The starting design is a 123-residue nanobody directed at a RelE/ParE family toxin from a type II toxin-antitoxin system of Coriobacteriia.

Target: MSRQYRLQYLPLFWDDLEQAVFYVRDVLKNPAAAERLLDRTEEAILEHAKAPTIAQVHKTTRNRPLPYHWFAVGNYMVFYVVMGDVMEVRRFIYGARDLTKMLP

Starting binder: QVQLQESGGGLVQAGGSLRLSCAASERPSWFGRSGWFRQAPGREREFLAQIRWLSGSAYYAESVKDRTTISRDNAKNTVYLEMNNLNADDTGIYFCAASHGGGRREEESYDYWGQGTQVTVSS

In silico complex, binder last:
């Protein structure tokens, strides 16, 4: 019997995502790409929720209660943790730069 | 446990406008969409418009796009439908719908539905 995972989202994830959408839609003047980014991100999150512990684990020297898992959507990285039967999506970060400052 | 409540229905004169509201008890997801459908007597439920909560991007059925506007207020968890230049064919029950995500034009894509509000267009 496959395990069912519930999705939760941190408010900070939505802030990250809104900033990315604003940039693509309004700064790059590409609303179609912004909508595709949203669709692709949603689809990827739902797919990973089927087996959330398979995705790559972010290596860190920090002592954390739960490891961060991550996957890519285009040039963005989605970071999440698994807490029992919950997949909690935490960050949506462009590229790999400054991860030590952006991941709490 | 999202509950949707439509308001703004009633009797409208031909050539006039309808302005409907749909208040949600909570937002299912920022990825999600809200949409409006209608059902005329003896007909299948018809898609009218949808809006994505996060971006505000809207999509309209071809048959009504030139006289219809969907909008949302993220702070009030409310979606609005405005339709102008009404005629008798616009009479029916108007339903608000919402999805956690992935919602499109198909009824099956929506997880939550309101009870509907009657709009009657008179000459």
């Amino acid at each position: 019997m496959s395990r069912q995972y519930r999705l939760q989202y941190l408010p900070l994830f939505w802030d990250d995502l809104e900033q990315a959408v604003f940039y693509v839609r309004d700064v790059l003047k590409n609303p179609a790409a912004a909508e595709r980014l949203l669709d692709r991100t949603e689809e990827a999150i739902l797919e990973h929720a089927k087996a959330p512990t398979i995705a790559q684990v972010h290596k860190t020297t920090r002592n954390r209660p739960l490891p961060y898992h991550w996957f890519a959507v285009g040039n963005y990285m989605v970071f999440y943790v698994v807490m029992g039967d919950v997949m909690e999506v935490r960050r949506f970060i462009y590229g790999a730069r400054d991860l030590t400052k952006m991941l709490p | 446990q999202v509950q949707l409540q439509e308001s703004g229905g009633g009797l409208v004169q031909a050539g006039g406008s309808l302005r409907l509201s749909c208040a949600a008890s909570e937002r299912p997801s920022w990825f999600g969409r809200s949409g409006w459908f209608r059902q005329a007597p003896g007909r299948e439920r018809e898609f009218l418009a949808q809006i994505r909560w996060l971006s505000g991007s809207a999509y309209y059925a071809e048959s009504v796009k030139d006289r219809t506007t969907i909008s949302r207020d993220n702070a009030k968890n409310t979606v609005y439908l405005e339709m102008n230049n009404l005629n008798a064919d616009d009479t029916g029950i108007y339903f608000c719908a919402a999805s956690h995500g992935g919602g499109r034009r198909e009824e099956e894509s929506y997880d939550y539905w309101g009870q509907g509000t009657q709009v009657t267009v008179s000459s």

Residues are numbered sequentially along each chain, not by an antibody scheme. The binder sits on a mostly helical face of the target. In CDR1, Trp30 rests on the target's Trp14, while Phe31 packs against the target's Tyr9, Phe13, Trp14, Leu17, Leu38, Thr41, Glu42 and Ile45. In CDR2, Leu54 meets the target's Leu17, Val21 and Leu38. Binder residues Arg33, Arg52, Ser55 and, in CDR3, Gly102 make polar contacts with the target.

All structures and outcomes here are computed from models of the interface, not measured. Each mutant is made from, and compared with, the best design so far, called the parent.

## Mutant 1

Problem: Rate Leu54Val with Ser57Lys as a change to predicted binding.

Solution: Harmful, most likely. The shorter Val54 keeps the target's Leu38 but no longer reaches Leu17 or Val21. Lys57 packs on the target's Glu35, as serine does, without forming a salt bridge. Lost hydrophobic contact is the likelier cause, though the edits are not separated.

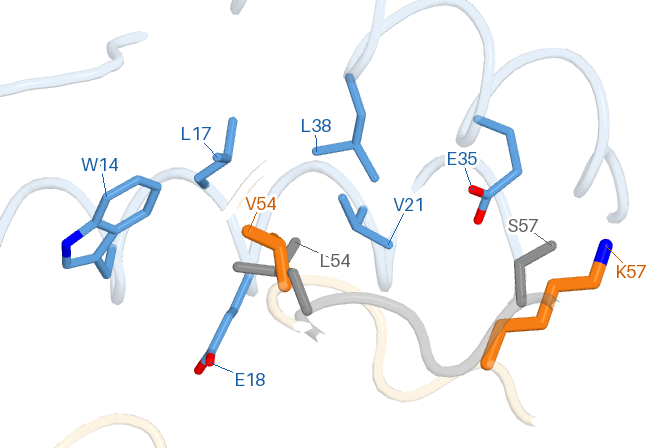
Leu54Val and Ser57Lys near the target's Leu17, Val21, Glu35 and Leu38, with old side chains gray, new ones orange and target residues blue. Dashes in these pictures mark polar contacts in a single prediction; the text goes by what most predictions agree on, which may be fewer bonds.

## Mutant 2

Problem: Do Ser29Leu, Phe31Tyr, Arg52Ile and His100Thr cost us any predicted binding?

Solution: Yes, a great deal. The mutant cannot be placed reliably. Ser29 and His100 only graze the target, so suspicion falls on the others: Tyr31 brings a hydroxyl to a largely hydrophobic site, and Ile52 cannot reproduce arginine's salt bridges to the target's Glu35 and Asp39.

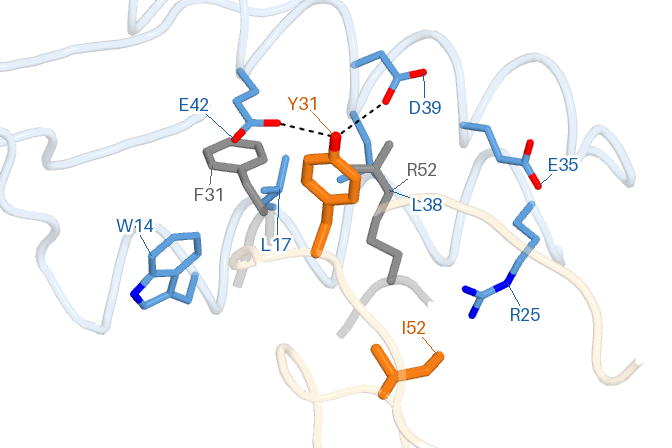
Phe31Tyr and Arg52Ile with the target's Trp14, Leu17, Glu35, Leu38 and Asp39.

## Mutant 3

Problem: Will the modelled target be bound less tightly after Arg52Lys?

Solution: Yes, far less tightly. No dependable pose emerges, although the charge is conserved. Arginine's broad guanidinium group bridges the target's Glu35 and Asp39, and the side chain also packs on its Leu38. Lysine's single amino group probably holds this site less well.

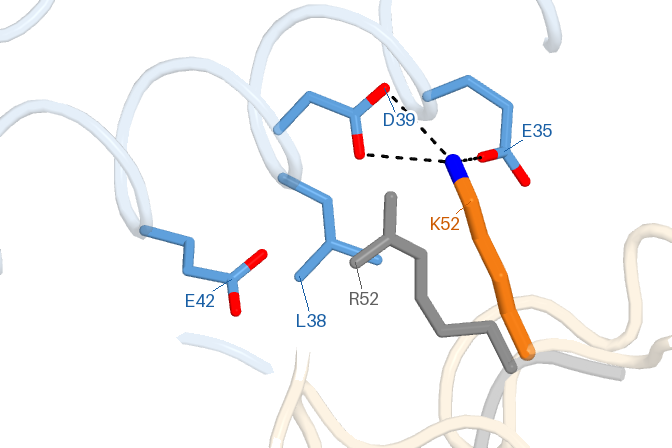
Arg52Lys beside the target's Glu35, Leu38, Asp39 and Glu42.

## Mutant 4

Problem: Classify Ser29Val, Leu54Lys, Ser55Pro and Gly101Val by their joint effect on predicted affinity: enhancing, neutral or detrimental?

Solution: Strongly detrimental. The binder's position becomes uncertain. Lys54 brings a charge to a hydrophobic patch, and Pro55 lacks the hydroxyl that can bond to the target's Glu35. Either could be responsible, and the two valines, at positions with little contact, cannot be cleared.

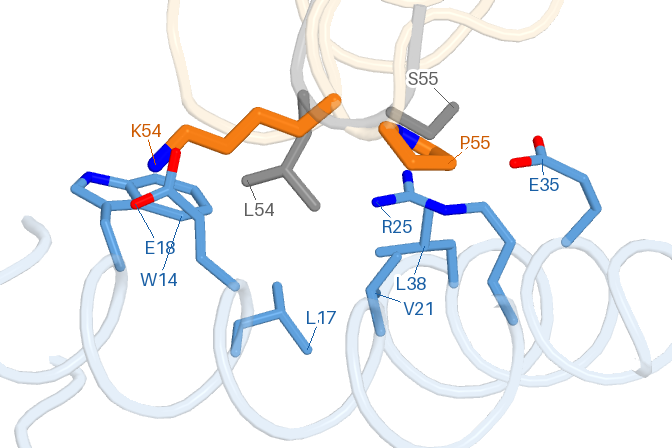
Leu54Lys and Ser55Pro, laid onto the parent's pose, near the target's Leu17, Val21, Arg25 and Glu35.

## Mutant 5

Problem: Are Arg33Leu, Arg52Phe, Gly102Pro and Arg104Lys bad news for predicted binding?

Solution: Yes, very bad news. There is no trustworthy pose. Losing Arg33 and Arg52 removes the salt bridges to the target's Glu35 and Asp39, and Pro102 has no backbone NH to offer its Glu42. Arg104 has no lasting contact to lose. The polar losses plausibly add up.

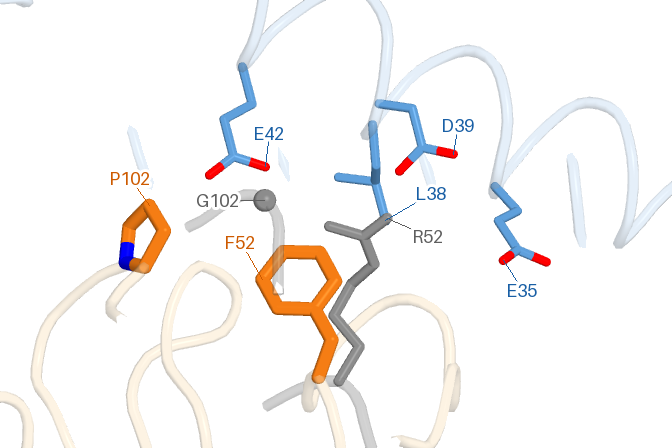
Arg52Phe and Gly102Pro with the target's Glu35, Asp39 and Glu42.

## Mutant 6

Problem: If we introduce Ser55Asp, should we expect the binder to improve?

Solution: No, expect a decline. Ser55 bonds to the target's Arg25 through its backbone and also hydrogen-bonds to Glu35. Asp55 trades both for a salt bridge with Arg25 and packing on Val21, while binder residues Phe31, Leu54 and Ser57 each lose a contact. A carboxylate probably sits poorly so near the target's acidic Glu35.

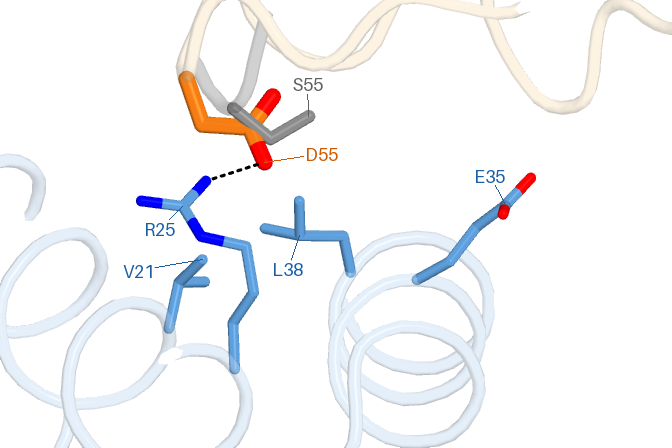
Ser55Asp among the target's Val21, Arg25, Glu35 and Leu38.

## Mutant 7

Problem: Rate Phe31Leu as a change to predicted binding.

Solution: Harmful, most likely. Of the ring's broad set of target partners, leucine keeps only Glu42. The binder's Trp30 picks up the target's Phe13 and Leu17, and Arg52 gains a salt bridge to Glu42, but Leu54 loses Val21. Leucine seems too small to replace the ring here.

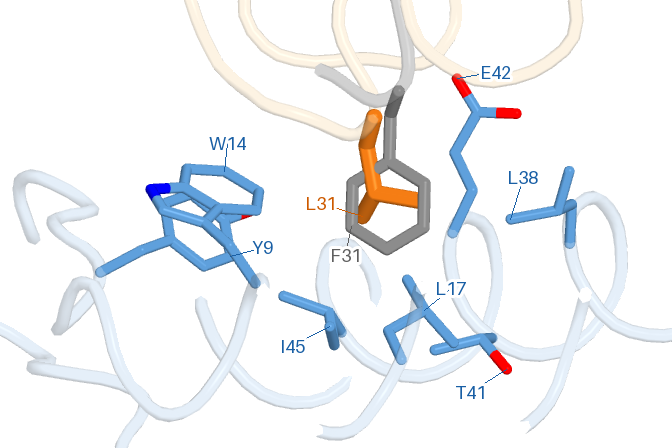
Phe31Leu with the target's Tyr9, Trp14, Leu17, Leu38, Glu42 and Ile45.

## Mutant 8

Problem: Do Leu54Ile and Gly101Ser cost us any predicted binding?

Solution: No, the model gains binding, and this mutant becomes the parent. Ile54 keeps the target's Leu17 and Leu38 and exchanges Val21 for Glu18. Ser101, like glycine, just brushes the target's Glu42, and the binder's Arg33 loses its salt bridge to Asp39. These contacts do not explain the gain.

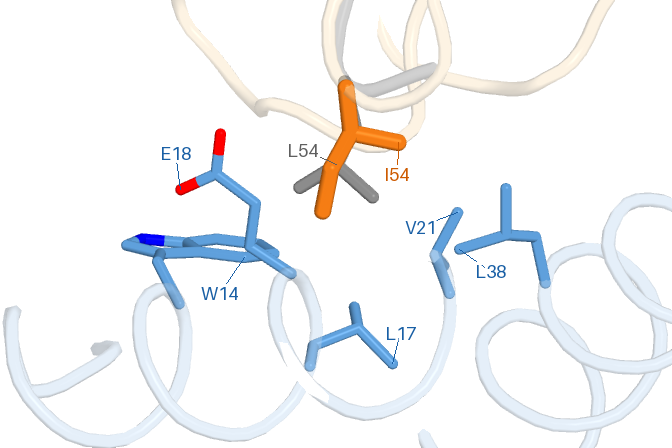
Leu54Ile beside the target's Leu17, Glu18, Val21 and Leu38.

## Mutant 9

Problem: Will the modelled target be bound less tightly after Ile54Tyr?

Solution: Yes, far less tightly. Tyr54 leaves the target's Leu17 and Glu18, packs on Val21 and Leu38, and hydrogen-bonds to Arg25. The binder's Ser55 loses its own bond to Arg25, and Ser57 comes off Glu35. The bulky ring probably unsettles CDR2, and new polar contacts from binder residues Arg33 and Ser101 do not compensate.

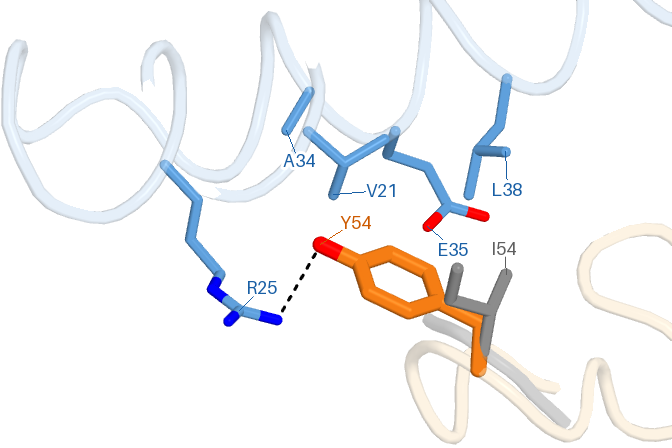
Ile54Tyr, with the parent laid onto the new pose, near the target's Val21, Arg25 and Leu38.

## Mutant 10

Problem: Classify Phe31Tyr with Gly102Trp by predicted affinity: enhancing, neutral or detrimental?

Solution: Detrimental. The pose shifts, and Trp102 takes over much of Phe31's site, packing on the target's Tyr9, Trp14, Leu38, Thr41, Glu42 and Ile45. Tyr31 is left with the target's Trp14 and a hydrogen bond to Glu18, while the binder's Trp30 loses Trp14. Several hydrogen bonds appear, but the two rings seem to compete for one site.

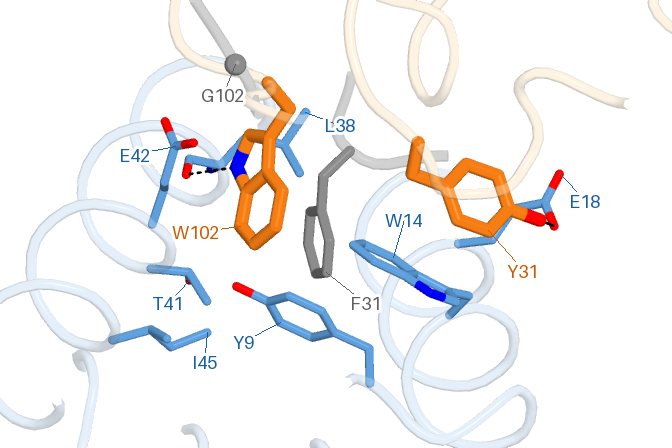
Phe31Tyr and Gly102Trp, with the parent laid onto the new pose, near the target's Trp14, Glu18, Leu38 and Glu42.

## Mutant 11

Problem: Are Arg33Pro and Ile54His bad news for predicted binding?

Solution: Yes, very bad news. The model finds no convincing placement. Arg33 hardly contacts the target in this parent, but proline could distort CDR1. His54 puts a polar ring where isoleucine packs on the target's Leu17 and Leu38. Either edit may be to blame.

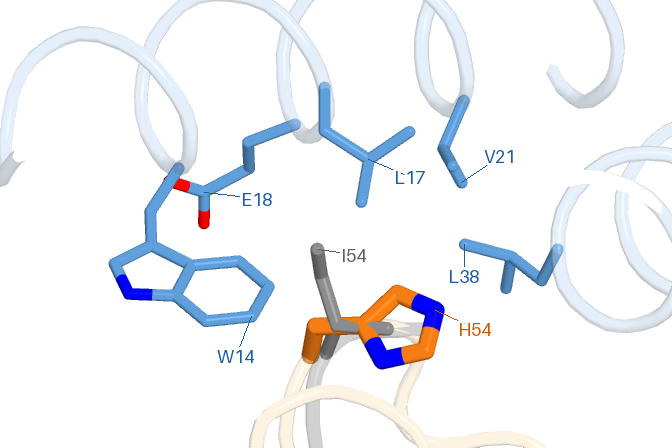
Ile54His, laid onto the parent's pose, near the target's Leu17, Glu18 and Leu38.

## Mutant 12

Problem: If we introduce Trp30Pro, should we expect the binder to improve?

Solution: Yes, improvement is expected, and this mutant becomes the parent. Tryptophan touches only the target's Trp14, whereas proline nestles against Tyr9, Phe13 and Trp14. The binder's Arg27 gains contact with Trp14 as Phe31 gives it up. Proline's compact ring probably fits this aromatic cluster better and may also stiffen the loop.

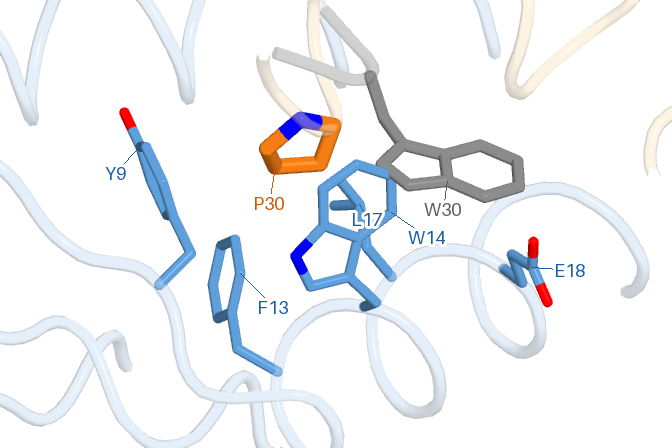
Trp30Pro against the target's Tyr9, Phe13 and Trp14.

## Mutant 13

Problem: Rate Phe31Leu, Ser55Lys, Ser57His and Ser101Asn together as a change to predicted binding.

Solution: Very harmful, most likely. Leu31 keeps only the target's Leu17 and Glu42, echoing mutant 7. Lys55 packs on the target's Val21 but loses both of serine's hydrogen bonds, while His57 stays on Glu35. Asn101 gains a hydrogen bond to the target's Tyr9 and contact with Leu46, apparently too little to offset the losses.

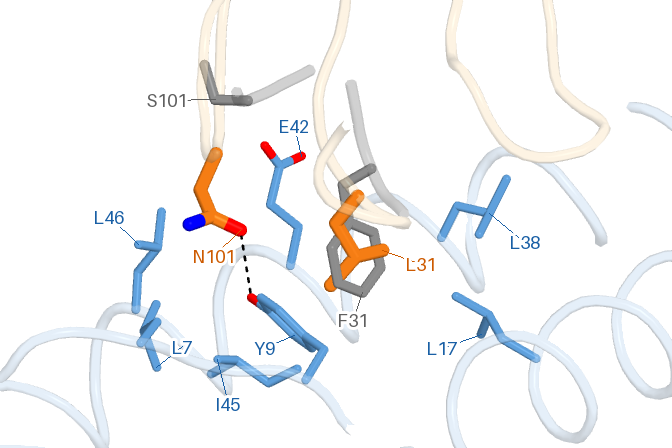
Phe31Leu and Ser101Asn near the target's Tyr9, Leu17, Glu42 and Leu46.

## Mutant 14

Problem: Do Pro30Asn, Ser55Thr, Gly102Val and Glu108Ser cost us any predicted binding?

Solution: Yes, a great deal. Asn30 keeps only Trp14 of the target's aromatic cluster. Thr55 still bonds to the target's Glu35 but loses Arg25, and the neighboring Ile54 comes off Leu17. Val102 keeps the backbone bond to the target's Glu42, and position 108 stays clear of the interface. The edits at 30 and 55 are the likeliest causes.

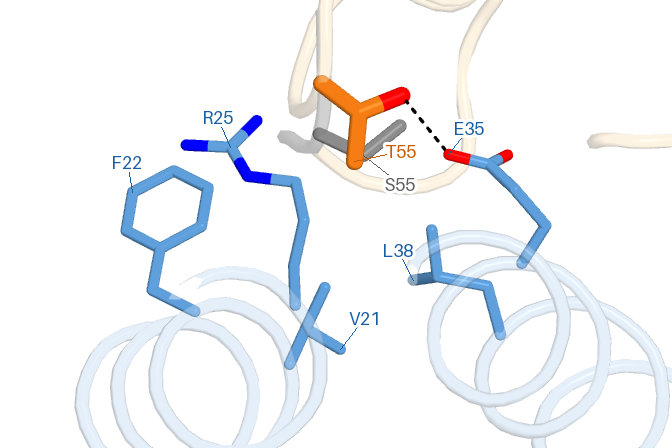
Ser55Thr near the target's Val21, Arg25, Glu35 and Leu38.

## Mutant 15

Problem: Will the modelled target be bound less tightly after Arg52Lys in the current parent?

Solution: Yes, less tightly. Unlike mutant 3, this one keeps a pose, with lysine bridging the target's Glu35 and Asp39 but missing Leu38. Binder residues Ile54, Ser57 and Ser101 each gain a contact, to no avail. Both tests suggest that arginine's shape matters as well as its charge.

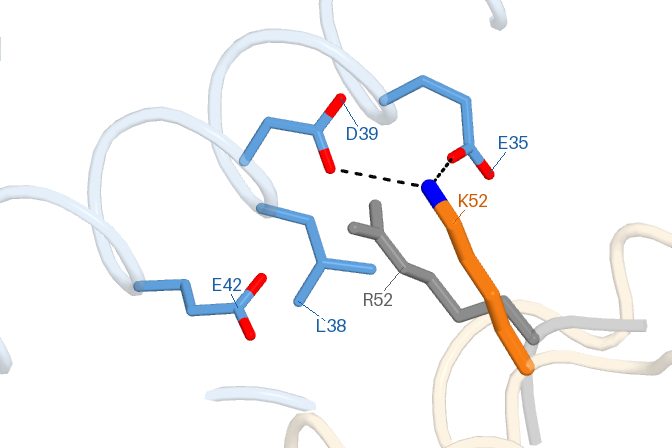
Arg52Lys with the target's Glu35, Leu38 and Asp39.

## Mutant 16

Problem: Classify Ser29Lys, Ile54Leu, Gly102Leu and Arg104Gly by their joint effect on predicted affinity: enhancing, neutral or detrimental?

Solution: Enhancing, and this mutant becomes the parent. Leu54 adds the target's Trp14 and Val21 to isoleucine's partners. Leu102 keeps the backbone bond to the target's Glu42 and packs on Glu42 and Leu38, which the binder's Arg52 releases. The binder's Pro28 replaces Arg27 against Trp14. Lys29 and Gly104 make little or no contact, so the leucines' packing is the plausible explanation, though neither is tested alone.

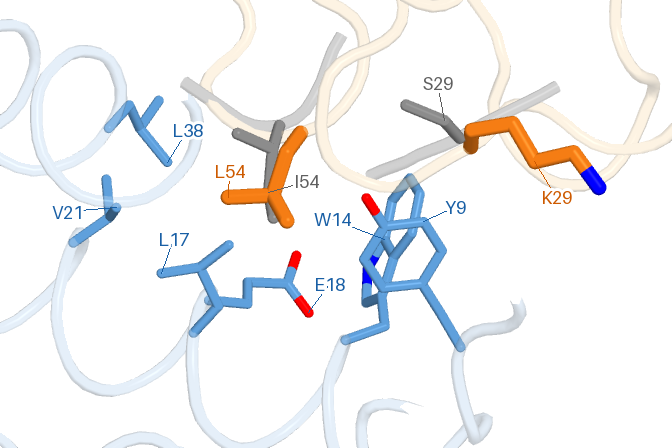
Ile54Leu and Ser29Lys near the target's Trp14, Leu17, Val21 and Leu38.

## Mutant 17

Problem: Is Pro30Tyr bad news for predicted binding?

Solution: Yes, very bad news. Tyr30 keeps the target's Tyr9 and Trp14 but misses Phe13. The binder's Pro28 loses Trp14, although Phe31 regains it. Like tryptophan and asparagine, tyrosine probably cannot match proline's close fit and backbone constraint.

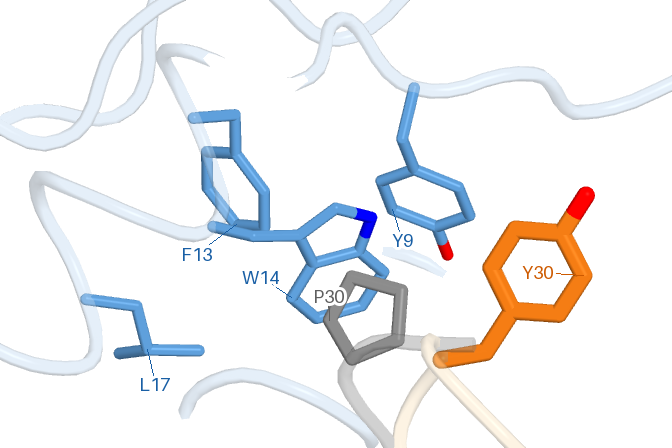
Pro30Tyr against the target's Tyr9, Phe13 and Trp14.

## What the target wants

The best design is mutant 16, which has a confident modelled interface and is predicted to bind far better than the start. It carries Ser29Lys, Trp30Pro, Gly101Ser, Gly102Leu and Arg104Gly, with position 54 back at leucine.

Final binder: QVQLQESGGGLVQAGGSLRLSCAASERPKPFGRSGWFRQAPGREREFLAQIRWLSGSAYYAESVKDRTTISRDNAKNTVYLEMNNLNADDTGIYFCAASHSLGGREEESYDYWGQGTQVTVSS

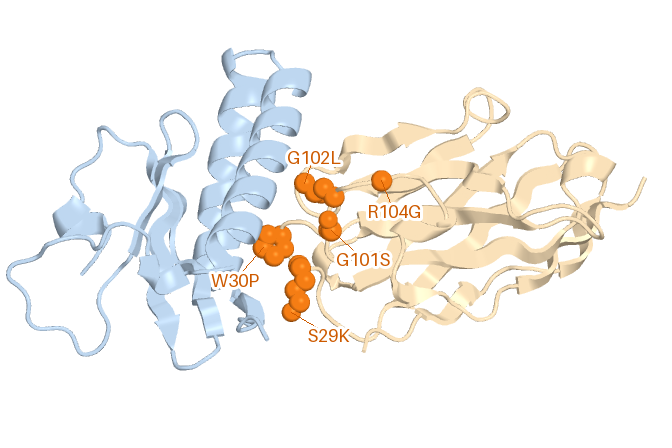
The final complex, with the target pale blue, the binder pale orange and side chains that differ from the start as orange spheres.

The predictions favor a closely fitted hydrophobic core. In CDR1, they favor proline at binder position 30, against the target's Tyr9, Phe13 and Trp14, and phenylalanine at 31, reaching the target's Tyr9, Phe13, Leu17, Thr41, Glu42 and Ile45. Binder position 54 suits leucine or isoleucine over the target's Leu17 and Leu38. Leucine at 102 appears to extend this packing while keeping the backbone bond to the target's Glu42.

Beside that core, the predictions favor arginine at binder position 52 for the target's Glu35 and Asp39, and serine at 55 for its Arg25 and Glu35. The binder's Ser101 also bonds to the target's Glu42 in the final model, though its own contribution is not isolated.

Single edits argue against large aromatics at binder positions 30 and 54, leucine at 31, lysine at 52 and aspartate at 55. Combined edits also cast doubt on short or polar side chains at 54 and on proline or tryptophan at 102. New polar contacts rarely pay in these models when they come at the expense of the existing fit.